Biochemist: How does the starting antibody Fv sit on its target, the Activator of Hsp90 ATPase homologue 1/2-like C-terminal domain-containing protein from Nitrososphaerota?

Target: MNDLEIRKIIEIDASPETVFKALSDPEEITQWFPDQAILEPKVGGKIKFTFFTKDVEPLDRDFFPEGEIVEFVPNKKLAYTWIPMGIPDFPRTIVTWNLEKIGQNKTRVTLTHSGFIGKPHELYKEHSYGWNYFTNRLIEYCNKK

Starting design: VH: QVQLQESGPGLVKPSETLSLTCTVSGFNIRYGSWHWVRQAPGKGLEWLGVIYGDGETYYNTPFTSRLTISVDTSKNQFSLKLSSVTAADTAVYYCARLSELAYRHWGQGTLVTVSS VL: EIVLTQSPDFQSVTPKEKVTITCRASQSVGSNLHWYQQKPDQSPKLLIKHASQLESGIPSRFSGSGSGTDFTLTINSLEAEDAATYYCQQNGGDTYTFGQGTKLEIK

Modelled complex:
Amino acid sequence: MNDLEIRKIIEIDASPETVFKALSDPEEITQWFPDQAILEPKVGGKIKFTFFTKDVEPLDRDFFPEGEIVEFVPNKKLAYTWIPMGIPDFPRTIVTWNLEKIGQNKTRVTLTHSGFIGKPHELYKEHSYGWNYFTNRLIEYCNKK
Amino acid sequence: QVQLQESGPGLVKPSETLSLTCTVSGFNIRYGSWHWVRQAPGKGLEWLGVIYGDGETYYNTPFTSRLTISVDTSKNQFSLKLSSVTAADTAVYYCARLSELAYRHWGQGTLVTVSS
Amino acid sequence: EIVLTQSPDFQSVTPKEKVTITCRASQSVGSNLHWYQQKPDQSPKLLIKHASQLESGIPSRFSGSGSGTDFTLTINSLEAEDAATYYCQQNGGDTYTFGQGTKLEIK
């Protein structure tokens, strides 16, 4: 089976510093992404997110991804492992955020989520749809700043 | 709440096409995995196929030549067409949403009878 | 295709007794095995997901165990409302299949 990768490229009207804080600060990340977050901003730091369902898009159940930060380059790169609790046999996947300054107060963000196994891979499809929803919320959050 | 509802004709003549629609409420169909499952009278459950919100489909092997599943995101609906039906296609047809690999939401089911 | 074989096909049971239903897969499905209850004229209802995880709102007398090819659904103290047909279902392979069903009736 081939490994599947989610890849999204978005542009945000904010500095790399502003965008990176939105990704790495527990108080900011809960404004657009999980309802609750533990996020220790360093290599080896823990990630524990809680998403509470409203039984509507994008989730029809509570969701509890956990992981560990594997790369942390301030204002440039954040990567962490991603394993939802309660889904046995979930592969060790990695979420990577790459930030590139592309102009005055403008950042290109490349999101990848790699390490999915199988076809059709229901978990890959669910995460792909979730990233479409939440990257739009990231754009909205950062553009208000 | 996520809710699914099947609709369509309950009687289909042999050799014609069985056509059903599932209307989804409480969840945007674009973000899901949408399945058809049927149950012949007195028999077990049989998976027919899946469509994803982006239109990608996978069909159970016996049905690949006769089955078409489609999605209409503007109406929040997905549909089933099964061609060249026989009495063996008489069944209760369910639409269902797969979430985290399990069928958590089901329609009520609709009986389709294939008869002259 | 992964075939699921349940045992028994039918069982008449006494209230408050322990009931065990088995499901054997023709190939390993890991933990991708789920259990459903279906009462007459009703849609299936999810009981156990991922072999052993009780779905929210399902009574704790239901439990599941197993991995790979051999799985078990247990009802630890049968109640009258548990009379139904039970199905295992796998999605560890390329297609989705169900067991043939196990019908439980109350003596």

Structural biologist: All structures and binding effects here are computed, not measured. Numbering runs sequentially along each chain, with H: marking heavy, L: light and no prefix the target. The heavy loops cover helical residues E122, K125, E126 and Y129, plus the loop around D60. The light chain mainly meets the loop from G86 to D89. Each trial is compared with the baseline, the best design so far.

Biochemist: H:E56 in CDR-H2 forms a salt bridge with K125. What does H:E56→W do?

Structural biologist: It is expected to reduce affinity greatly. The variant cannot be placed reliably, so its contacts are unknown. Exchanging a complementary charge for a bulky ring is a plausible cause.

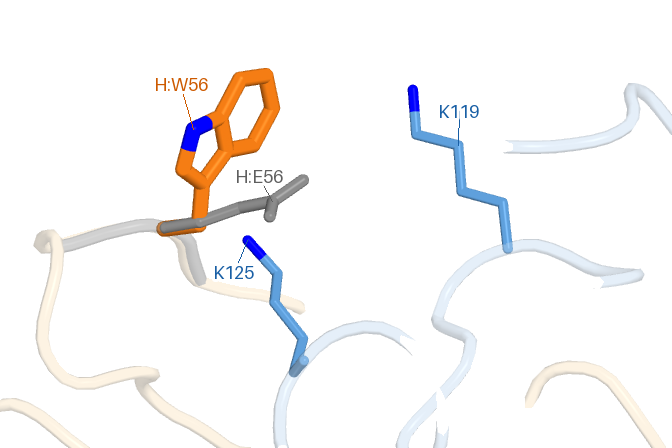
H:E56→W overlaid on the earlier pose near K119 and K125, with the old side chain gray, the new orange and target residues blue. The close-ups each come from a single predicted structure, whose polar contacts are dashed; a bond that most other predictions lack is treated as absent in the text.

Biochemist: And H:I29→V/L:N32→R? H:I29 in CDR-H1 has no stable target contact, while L:N32 in CDR-L1 grazes D89.

Structural biologist: The pair is expected to enhance affinity and becomes the baseline. The arginine hydrogen-bonds to P88's backbone, and H:V2 and H:G26 gain backbone bonds with D55 and E57. Arginine's reach may help, but neither mutation is tested alone.

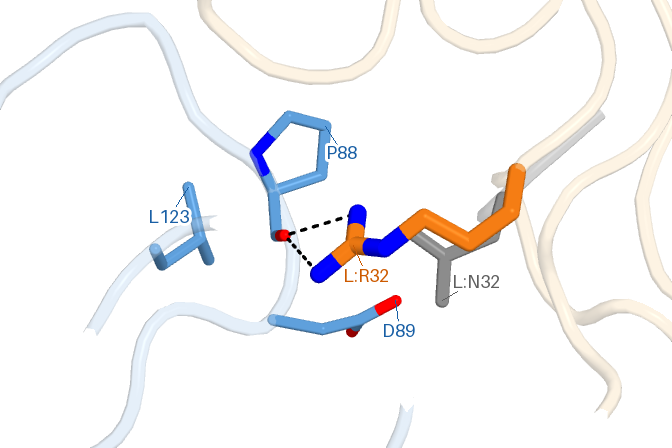
L:N32→R with P88, D89 and L123.

Biochemist: H:E56→Q/L:H50→Y changes that K125 partner and a CDR-L2 histidine resting on P88. How does it fare?

Structural biologist: Reduced affinity is expected. The tyrosine covers I87 and P88, but glutamine offers K125 only a hydrogen bond. Losing the charge pairing may outweigh the added packing.

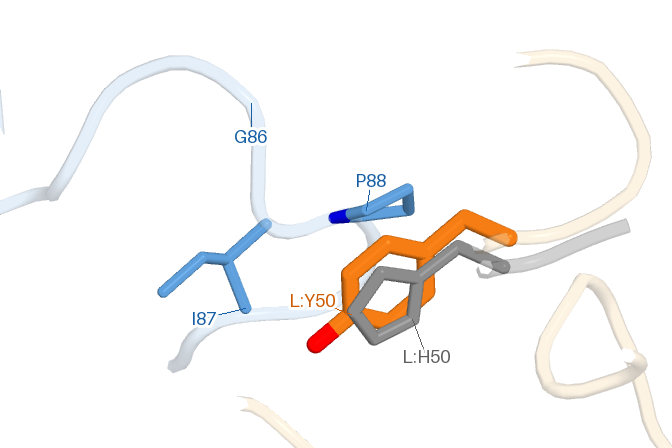
L:H50→Y beside G86, I87 and P88.

Biochemist: What about H:G26→L, at the CDR-H1 glycine whose backbone bonds to E57?

Structural biologist: Predicted affinity is essentially unchanged, so glycine stays. Leucine finds no lasting partner, and H:F27 loses its packing on V56 and E57. New contacts elsewhere, including H:Y31 against P58, may compensate.

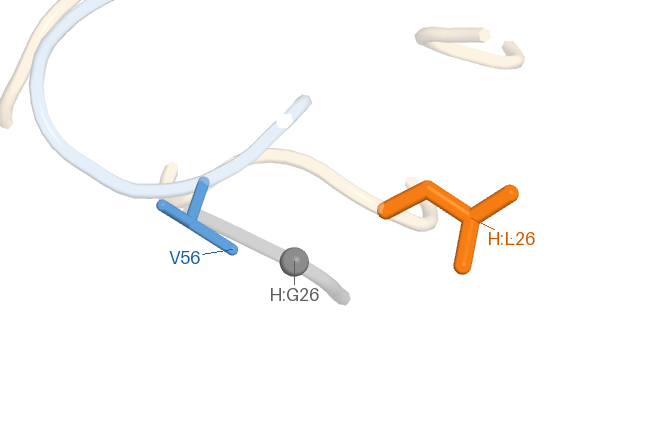
H:G26→L near V56.

Biochemist: L:S31 in CDR-L1 lies against P88. What happens with L:S31→D?

Structural biologist: This mutation is expected to reduce affinity. Aspartate still touches P88 but brings a negative charge close to D89, which probably repels it.

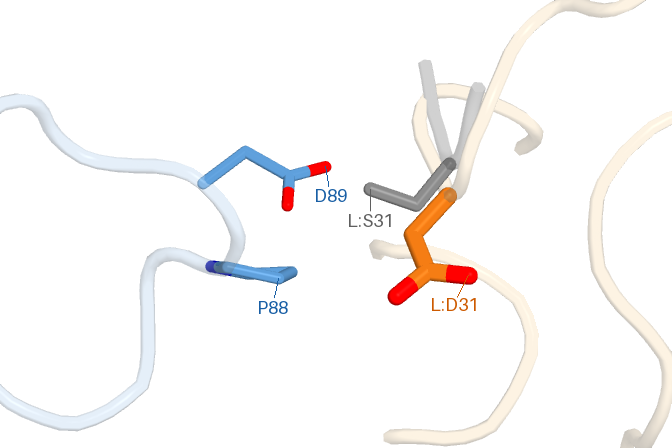
L:S31→D beside P88 and D89.

Biochemist: And H:L98→W, where the CDR-H3 leucine presses against E122?

Structural biologist: The prediction is reduced affinity. Tryptophan keeps that contact, but the backbone bonds to D55 and E57 disappear. The larger ring may shift how the heavy chain sits.

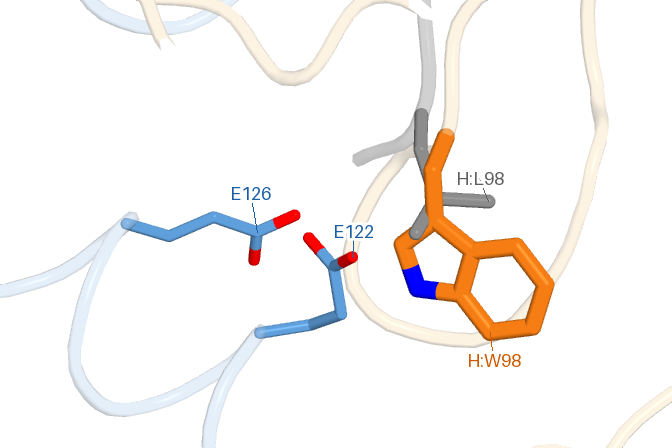
H:L98→W with E122 and E126.

Biochemist: Returning to the histidine on P88, what does L:H50→F do alone?

Structural biologist: It is expected to enhance affinity and is carried forward. Phenylalanine contacts both I87 and P88, although L:R32 loses its bond to P88. A nonpolar ring seems to suit this hydrophobic patch. Tyrosine packs similarly, suggesting that the earlier setback comes from H:E56→Q, though tyrosine's hydroxyl could also matter.

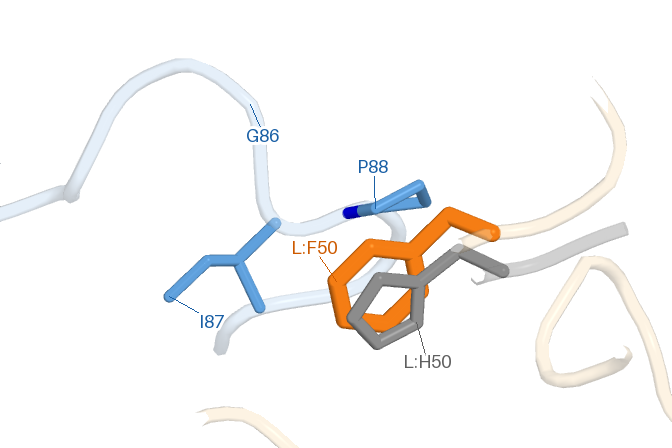
L:H50→F alongside G86, I87 and P88.

Biochemist: Consider L:S31→H/L:Y96→K. The serine touches P88, and the CDR-L3 tyrosine hydrogen-bonds to E122.

Structural biologist: Affinity is expected to stay about level, and the baseline stands. Histidine adds hydrogen bonds to D89 and lysine forms a salt bridge with E122, while H:S33 loses its E122 bond. That loss, and the cost of stripping water from polar groups, may cancel the gains.

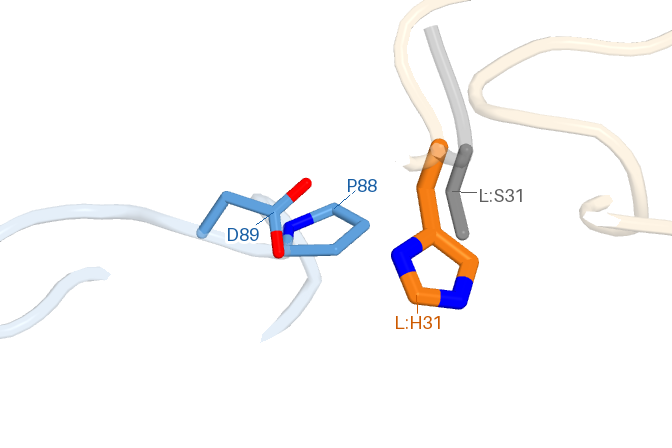
L:S31→H with P88 and D89.

Biochemist: H:R97→N/L:S31→N alters the same serine and a CDR-H3 arginine paired with D60. What follows?

Structural biologist: Together they are expected to reduce affinity sharply. L:N31 trades P88 packing for a hydrogen bond to D89, while H:N97 hardly reaches D60. I suspect the lost salt bridge, since asparagine is short and neutral, but the two effects aren't separated.

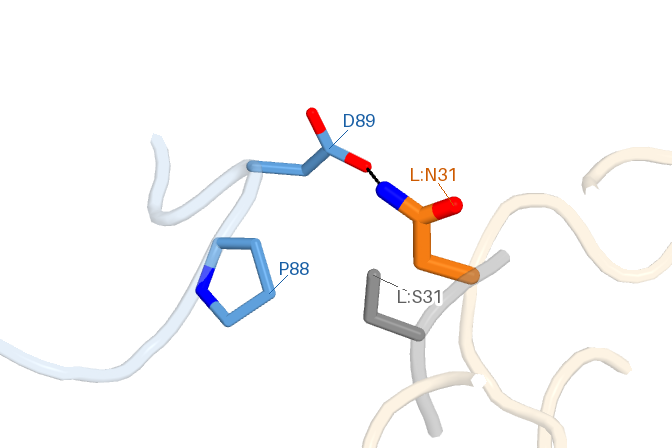
L:S31→N near P88 and D89.

Biochemist: What of H:D54→T/H:R104→E? H:D54 in CDR-H2 pairs with K125, and H:R104 in CDR-H3 lies against the like-charged R61.

Structural biologist: A large reduction in affinity is expected. H:E104 does form a salt bridge with R61, but H:T54 gives up the one with K125 and rests on Y129. As in the H:E56 variants, taking an acid from K125 may be costly, though either mutation could contribute.

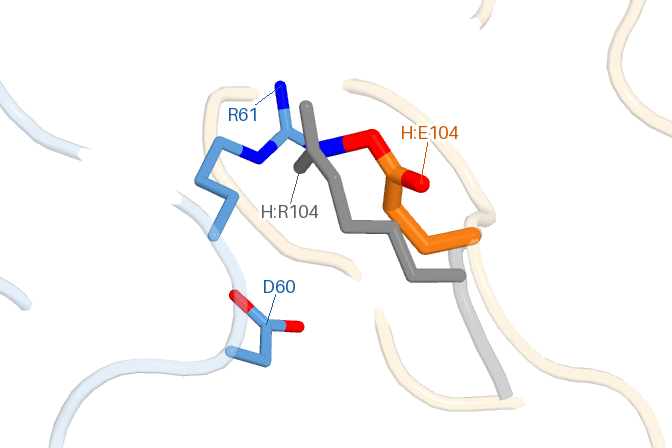
H:R104→E with D60 and R61.

Biochemist: How about H:G26→A/H:L101→D? The glycine bonds to E57's backbone, and the CDR-H3 leucine leans on E122.

Structural biologist: This combination is expected to reduce affinity greatly. Alanine only brushes D55 and V56, and aspartate holds no consistent contact. Since position H:26 tolerates leucine, the likelier cause is replacing nonpolar packing with an acid near E122.

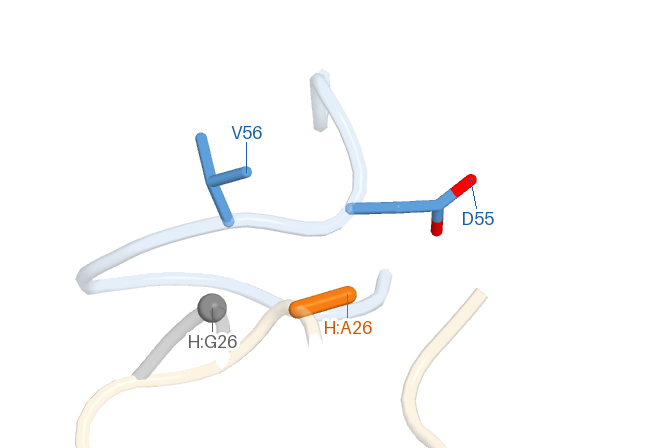
H:G26→A near D55 and V56.

Biochemist: H:S99 in CDR-H3 hydrogen-bonds to D60. What comes of H:S99→L?

Structural biologist: Enhanced affinity is expected, making this the baseline. Leucine gives up the bond and nestles against R61 and E126, while H:F27 gains contact with D60 and H:H35 bonds to E122. Long charged side chains have nonpolar stems, and covering them probably repays the lost bond.

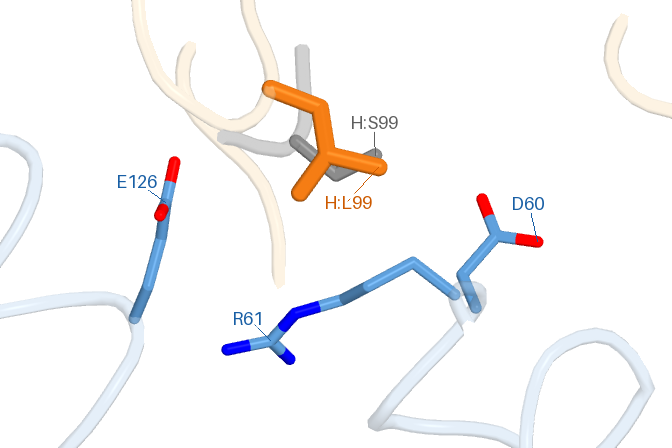
H:S99→L among D60, R61 and E126.

Biochemist: And H:Y52→I/H:L99→I? Besides that leucine, it changes a CDR-H2 tyrosine that contacts E122 and K125 and hydrogen-bonds to E122 and H121's backbone.

Structural biologist: Expect greatly reduced affinity. H:I52 retains only the K125 packing, and H:I99 touches D60 and R61 but leaves E126. Losing tyrosine's ring and hydroxyl probably matters, although isoleucine's branching may also fit poorly at H:99.

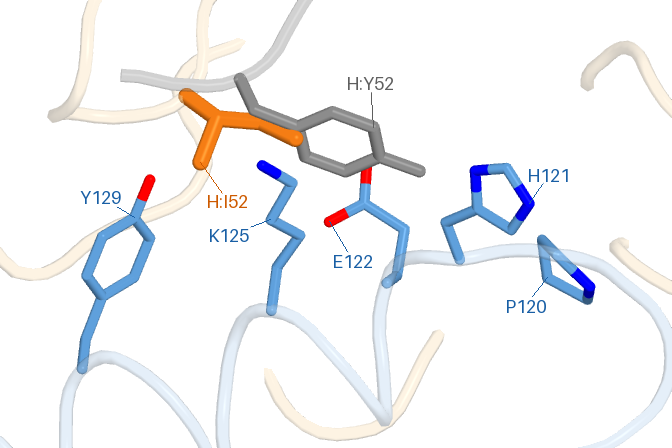
H:Y52→I with P120, H121, E122, K125 and Y129.

Biochemist: H:F27 in CDR-H1 now lies against E57 and D60, and L:R32 bonds to D89's backbone. What does H:F27→K/L:R32→K do?

Structural biologist: It is expected to reduce affinity. H:K27 hydrogen-bonds to P58's backbone, and L:K32 scarcely meets D89. Neither forms a salt bridge despite the nearby acids, so lysine may be a poor substitute for the ring's packing, arginine's hydrogen bonding, or both.

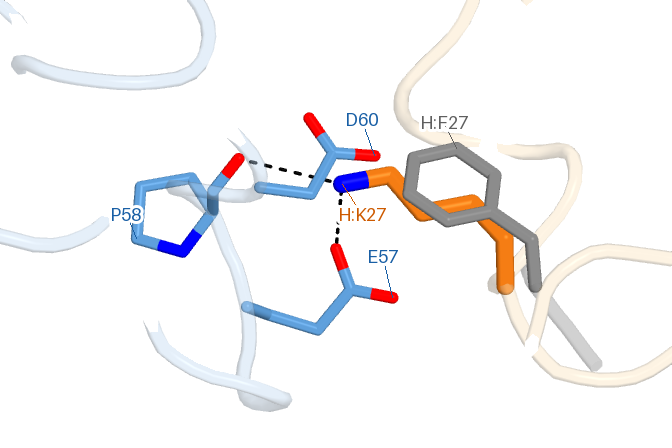
H:F27→K beside E57, P58 and D60.

Biochemist: Which variant ranks highest overall?

Structural biologist: The one carrying H:I29→V/H:S99→L/L:N32→R/L:H50→F. These mutations are expected to enhance affinity greatly over the start, and the interface is modelled with confidence.

Final design: VH: QVQLQESGPGLVKPSETLSLTCTVSGFNVRYGSWHWVRQAPGKGLEWLGVIYGDGETYYNTPFTSRLTISVDTSKNQFSLKLSSVTAADTAVYYCARLLELAYRHWGQGTLVTVSS VL: EIVLTQSPDFQSVTPKEKVTITCRASQSVGSRLHWYQQKPDQSPKLLIKFASQLESGIPSRFSGSGSGTDFTLTINSLEAEDAATYYCQQNGGDTYTFGQGTKLEIK

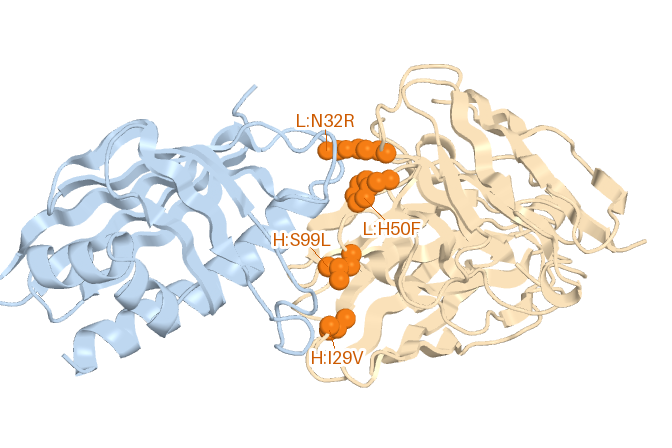
The final complex, with the target pale blue, the binder pale orange and side chains that differ from the start as orange spheres.

Biochemist: So what does this target want from a binder?

Structural biologist: The predictions favor acids at H:54 and H:56 for K125, and arginine at H:97 for D60. Around E122 they favor tyrosine at H:52 for hydrogen bonding, with leucines at H:98 and H:101 for packing. Phenylalanine at H:27 and arginine at L:32 appear to suit the target's loops. Several of these preferences rest on paired mutations and are therefore less certain.

The clearest single gains are nonpolar: phenylalanine at L:50 against I87 and P88, and leucine at H:99 against R61 and E126. The predictions argue against acids facing D89 or E122, tryptophan at H:56 or H:98, and sacrificing the K125 or D60 salt bridges for polar contacts elsewhere.